# Mutating a nanobody against a Paracoccaceae NUDIX domain-containing protein

Target sequence: MPQPDPAIRPRPGAHLQYAALCWRLKAGRVEVLLITSRETGRWLIPRGWPMAGHSPPETARIEAWEEAGVCGTAGSDCIGVYSYAKGRAPESLRLCQVQVYPLAVSRLAKTFPEQHQRRRKWFTPRKAARKVANEGLAALLDRFDPFASPLERATPLETAPPEGHFRISPGTESAHDPL

Starting nanobody: EVQLVESGGGLVQPGGSLRLSCAASGRTFDIDIMAWYRQAPGKGRELVAGIFSDGLTKYADSVKGRFTISRDNAKNTLYLQMNSLRPEDTAVYYCVADDWGSDSDDDDGDDGSGYWGQGTLVTVSS

Structure prediction before any mutation:
């Protein structure tokens, strides 16, 4: 079983996922990689369920390759979390908590498992924040600084959903697992 | 350029084993990820297993516990040990090495000009 990051605990009742915030420097600017979800085409970052026998950073790295063709170095520390509700009907919604790991991209592969199911594109962090529907992910992207120390990058669990529970939003991902 | 040559395919009975090899030659110093894909008659190509240069692996669910991917970086050779073979494993097996893309946006996800071998046929039949 993958081990959760000791500094970040799963939210009770939430299904855990791990994600890669893939980044690069291009002409001195930080860019982050977004991908589209398989069914609705919404912009997000690579993510997936825990993988037996793999740590959380290893899971994020594998997901980044499978979904985006990313090769690179995953940081060992979680840099933030966000949550979303999965499902289309209120009674079928499941809460997912996503623990995010930074991944310094060294290469993009042109052949990768989901290359025909997803688009990928580089954005500045601010532009990426405007592209994603999830407010927690947007906040995480907007403040992303790969050169900040782990203490400066880590955000307290202030990004928990407002009012103590998730609200169903127009940006809720499909009931099918898009990962 | 990189050239990939698969070997080790053949006819085997259900429950049997085969070991596939893929020798990479040419400009191999940039290869990080290698993978096995397969294509059964009348179907599209699907990932079987992938391996990073540092040994991290990923398997398709249909082969977990039966297949083992490995690589020898000194020899630039990729392997697939296939155990407990089933008739549904019958396919042409392809070795793939990544072809690195540019820094430009890859909006549509078209397959790149990745390096592919010519394939080796595995037939599982009694």

The site on this NUDIX protein combines a helical face (target E58, R61, I62, W65 and E66) with a strand and loop running from target R107 to P113. The nanobody initially meets the helix mainly through CDR1 and CDR2, and the strand and loop mainly through CDR3.

Numbering is sequential along each chain, with no antibody scheme, and residues belong to the binder unless labelled as the target's. All structures and binding effects here are computed, and none has been measured. Each step mutates the baseline, the best design so far.

## Step 1: D105Y

In the D105Y variant, the binder's predicted hold on the target is about the same. In CDR3, D105 only grazes target W122, while tyrosine rests against target R24 and S106. The added contact brings no clear benefit, and the starting design remains the baseline.

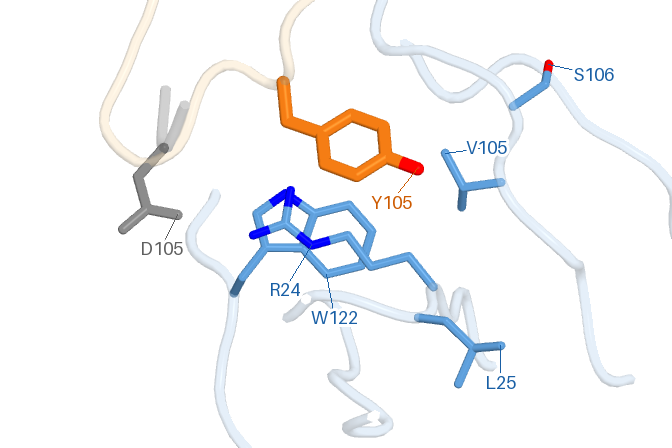
D105Y near target R24, S106 and W122, with the old side chain gray, the new one orange and target residues blue. Throughout, dashed lines are the polar contacts of just the one model drawn; a bond that most other predictions lack is treated as absent in the text.

## Step 2: D111N

When you put D111N into the binder, predicted affinity rises. This CDR3 residue leaves target H116 without finding a steady partner, and W100 loses its packing against target C71, L108 and A109. These losses do not explain the gain, though shedding a charge from a very acidic loop may help. D111N joins the baseline.

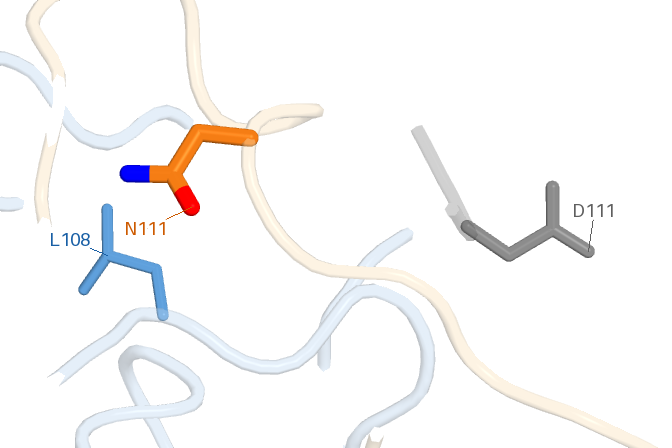
D111N, shown with target L108.

## Step 3: D98I

Swapped into the baseline, D98I severely impairs predicted binding. D98 in CDR3 forms a salt bridge with target R107 and touches target A109. Isoleucine cannot pair with a charge, but the variant has no reliable bound structure to confirm that as the cause. D98 stays.

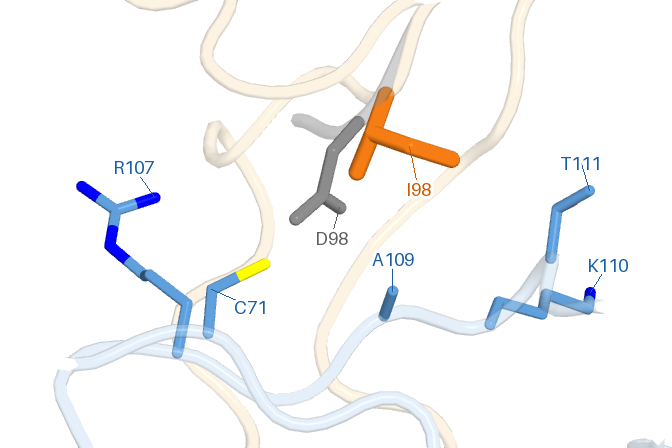
D98I beside target R107, A109 and T111.

## Step 4: L56W

The expected effect of L56W on affinity is strongly detrimental. L56 in CDR2 nestles against target E58, R61 and I62. The tryptophan variant cannot be placed with confidence, possibly because its rings are too bulky for this part of the helix. The mutation is dropped.

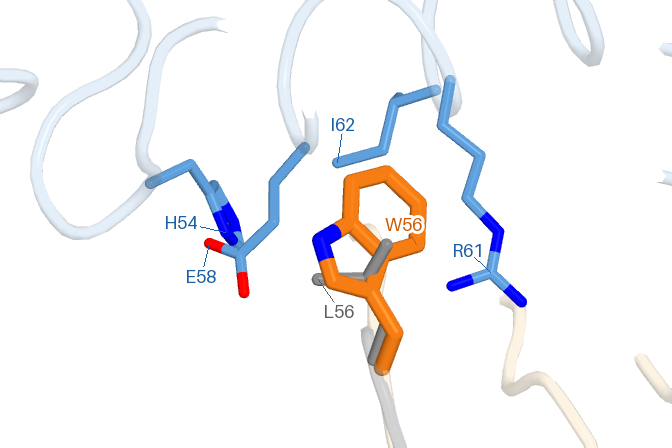
L56W overlaid on the earlier pose, with target H54, E58, R61 and I62.

## Step 5: S104N

According to the structural model, S104N leaves binding essentially unaffected. The CDR3 backbone here keeps its hydrogen bond to target R24 and adds one to target W122, while the asparagine contacts target R107. The extra contacts give no evident advantage, so S104 stays.

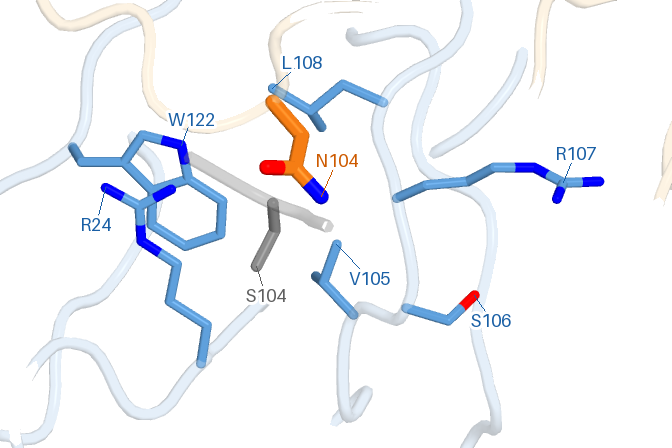
S104N among target R24, R107 and W122.

## Step 6: I33V+G101V

In the I33V+G101V variant, the binder's modelled hold is stronger. In CDR1, the shorter V33 keeps contact with target W65 but loses target C71. In CDR3, G101 merely brushes target R107, whereas V101 lies against target L108 and K110 and makes a backbone-to-backbone hydrogen bond with that leucine. D99 gains a similar bond to target K110.

Valine favors extended backbones and may help CDR3 pair with the target strand, although neither mutation is tested alone. Both enter the baseline.

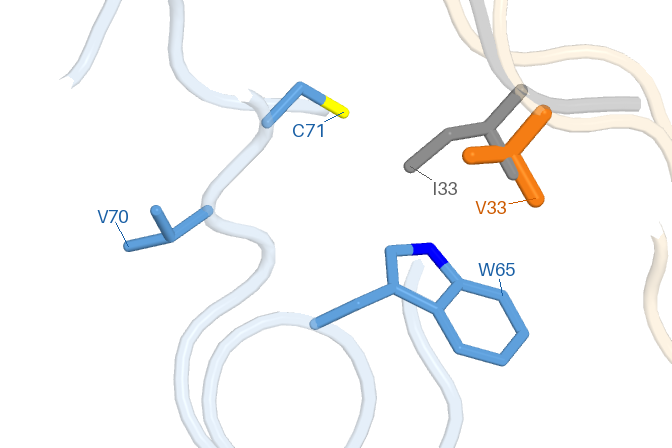
I33V near target W65, V70 and C71.

## Step 7: L56I

When you put L56I into the binder, computed affinity falls sharply. Leucine's fit against target E58, R61 and I62 gives way to an uncertain binding arrangement. Isoleucine is the same size but branches closer to the backbone, so this result and L56W together suggest that shape matters at this CDR2 position. L56 stays.

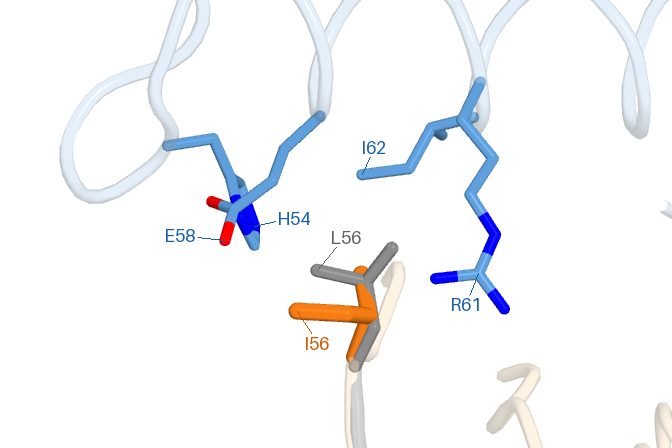
L56I with target H54, E58, R61 and I62.

## Step 8: F52L

Introduced into the baseline, F52L greatly impairs modelled binding. F52 in CDR2 lies against target R61 and W65, both of which offer flat surfaces suited to an aromatic ring. The leucine variant yields no dependable complex, suggesting that hydrophobicity alone is insufficient. It is discarded.

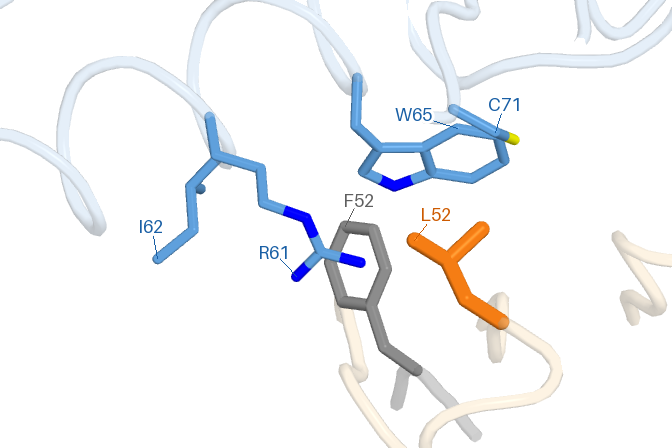
F52L beside target R61, I62 and W65.

## Step 9: D108Y+N111F

The predicted effect of D108Y+N111F on affinity is highly detrimental. In the current CDR3, D108 forms a salt bridge and a backbone hydrogen bond with target R119, and N111 now bonds to the backbone of target Q115. With aromatics at both positions, the binder's placement is unresolved. Lost polar contacts or added bulk could be responsible, and neither mutation can be singled out. Both are dropped.

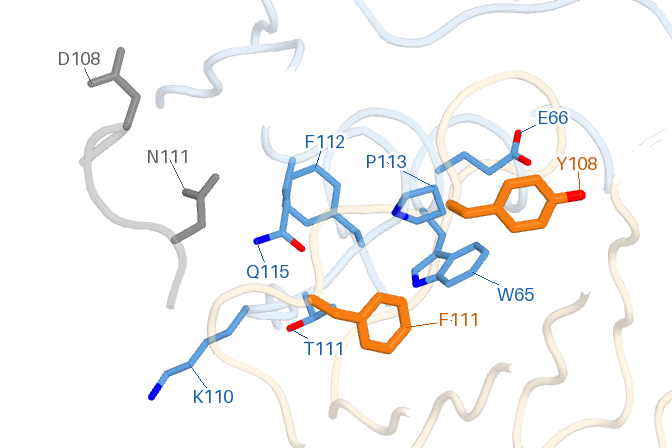
D108Y+N111F overlaid on the earlier pose, with target residues including K110, F112 and Q115.

## Step 10: F52D

According to the structural model, F52D decreases binding drastically. Aspartate could in principle pair with target R61, but it removes the ring covering that residue and target W65, and no trustworthy pose emerges. As with leucine, the missing aromatic surface is a plausible cause. F52 stays.

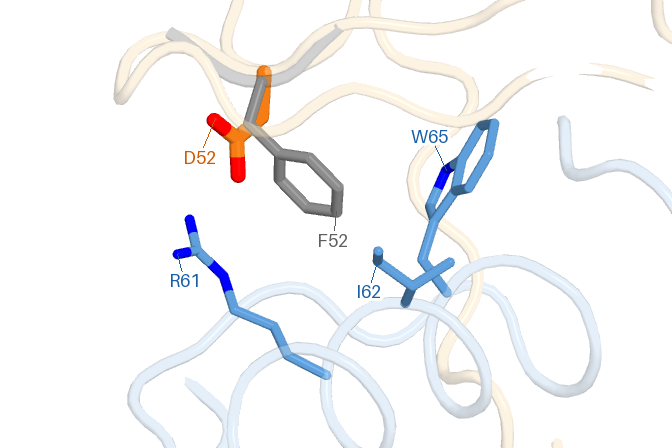
F52D overlaid on the earlier pose, with target R61, I62 and W65.

## Step 11: V33R+D54E

In the V33R+D54E variant, the predicted hold is far weaker. In the baseline, V33 touches target W65 and CDR2's D54 forms a salt bridge with target R61. Arginine may crowd the first contact, or the longer glutamate may misalign the second. Without a reliable pose or single mutants, the cause remains open. Neither is kept.

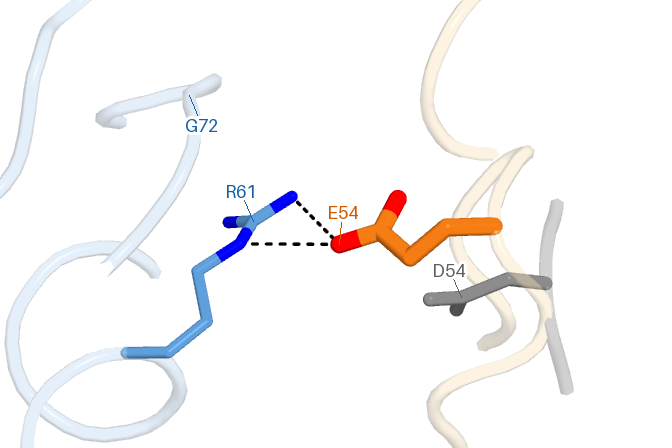
D54E near target R61 and G72.

## Step 12: D98L

When you put D98L into the binder, expected affinity falls steeply. D98 now touches only target A109, yet replacing it again leaves the complex poorly defined. The earlier salt bridge therefore cannot explain both results, and aspartate may instead support the shape of CDR3. The baseline is unchanged.

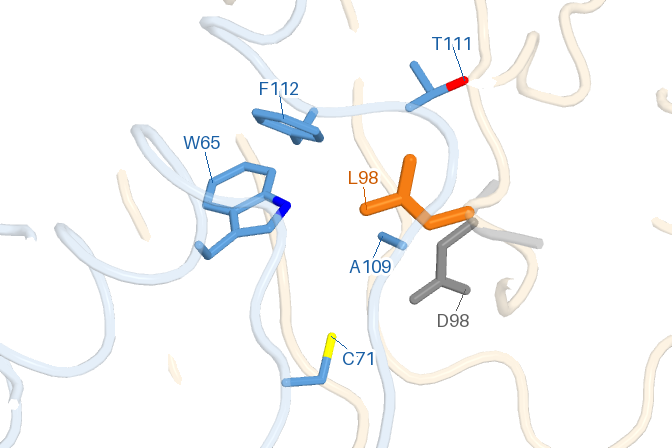
D98L among target W65, A109, T111 and F112.

## Step 13: D99E

Swapped into the baseline, D99E does not appreciably alter predicted binding. Either acid at this CDR3 position makes the same backbone hydrogen bond, packing contact and salt bridge with target K110. The flexible lysine probably accommodates the extra length. D99 is retained.

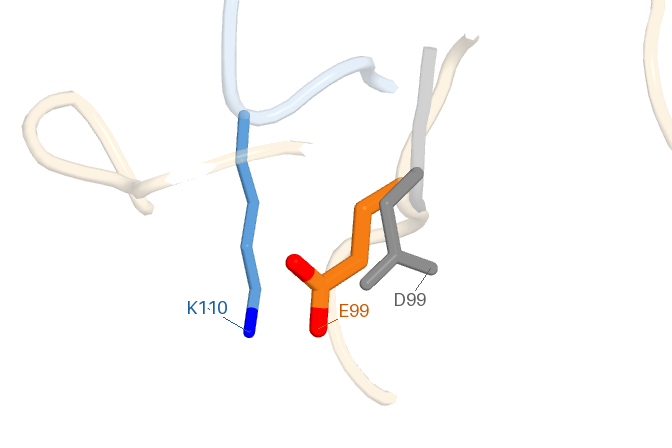
D99E beside target K110.

## Step 14: G112V

The computed effect of G112V on affinity is strongly detrimental. The backbone of G112 in CDR3 hydrogen-bonds to target Q115, whereas valine only skims target K110 and Q115. Glycine may permit a loop geometry that valine resists. G112 stays.

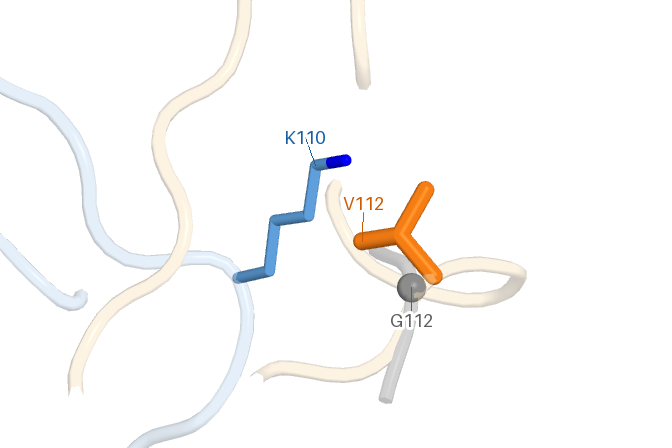
G112V, shown with target K110.

## Step 15: S113D

According to the structural model, S113D increases binding substantially. This CDR3 position loses its backbone hydrogen bond to target T111 and makes only glancing contact with target K110, T111 and Q115. Meanwhile, N111 gains a hydrogen bond to target R120. A loop adjustment or attraction to the nearby lysine may contribute, but the contacts do not fully explain so large a gain. S113D joins the baseline.

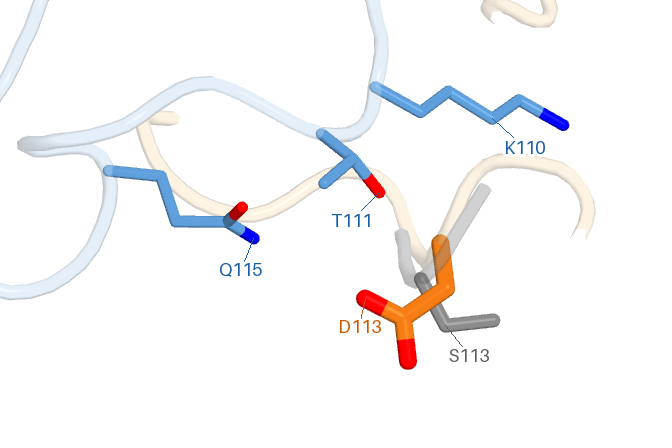
S113D near target K110, T111 and Q115.

## Step 16: W100Y

In the W100Y variant, the binder's predicted hold is stronger. W100 in CDR3 rests on target R107 alone, while tyrosine also reaches target A109. Elsewhere, F52 gains contact with target I62, V101 loses contact with target K110, and D106 loses a salt bridge to target K26. The smaller ring may seat more easily along the strand. W100Y is carried forward.

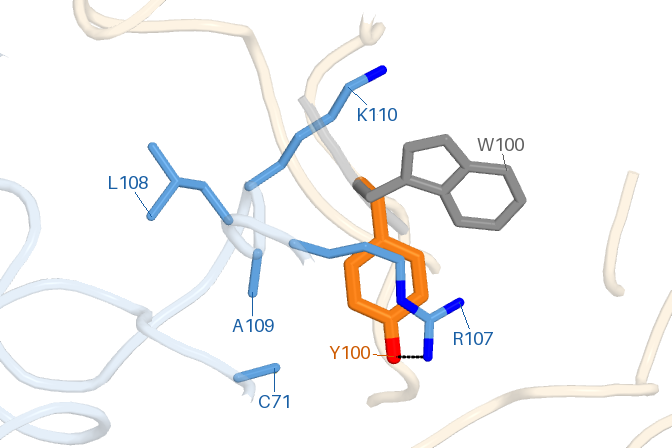
W100Y with target R107, L108, A109 and K110.

## The resulting design

The best design is I33V+W100Y+G101V+D111N+S113D. It is predicted to bind far better than the starting nanobody, with a confidently modelled interface.

Final sequence: EVQLVESGGGLVQPGGSLRLSCAASGRTFDIDVMAWYRQAPGKGRELVAGIFSDGLTKYADSVKGRFTISRDNAKNTLYLQMNSLRPEDTAVYYCVADDYVSDSDDDDGDNGDGYWGQGTLVTVSS

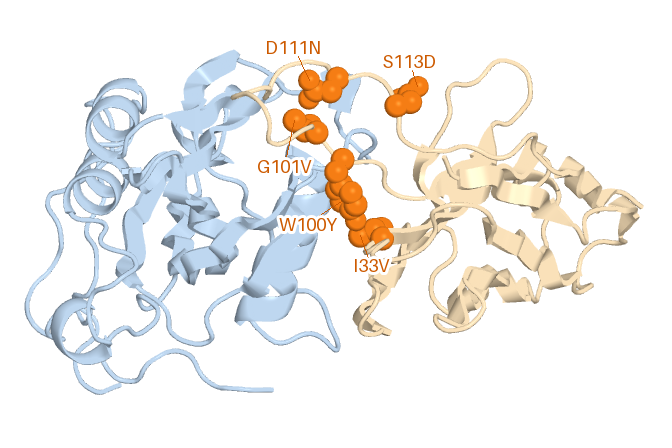
The whole final complex, with the target pale blue, the binder pale orange and side chains that differ from the start as orange spheres.

## What this target wants from a binder

Against the helix, the predictions favor an aromatic F52 on target R61, I62 and W65, the particular shape of leucine at 56, and a compact hydrophobic residue at 33. D54 and K58 flank this patch with salt bridges to target R61 and E66. Framework residues L47 and W116 add packing, though neither is varied here.

Along target R107 to K110, they favor tyrosine over tryptophan at 100 and accept either acid at 99. Positions 99 and 101 pair with the target backbone, with the evidence for V101 coming only alongside V33. Farther along CDR3, the preferred run is N111, G112 and D113, whose value is only partly visible in direct contacts.

The predictions argue against losing the ring at 52, enlarging or rebranching 56, putting aliphatic residues at 98, and replacing G112 with valine. They also disfavor V33R+D54E and D108Y+N111F as pairs, and give no clear reward for the added contacts at 104 and 105.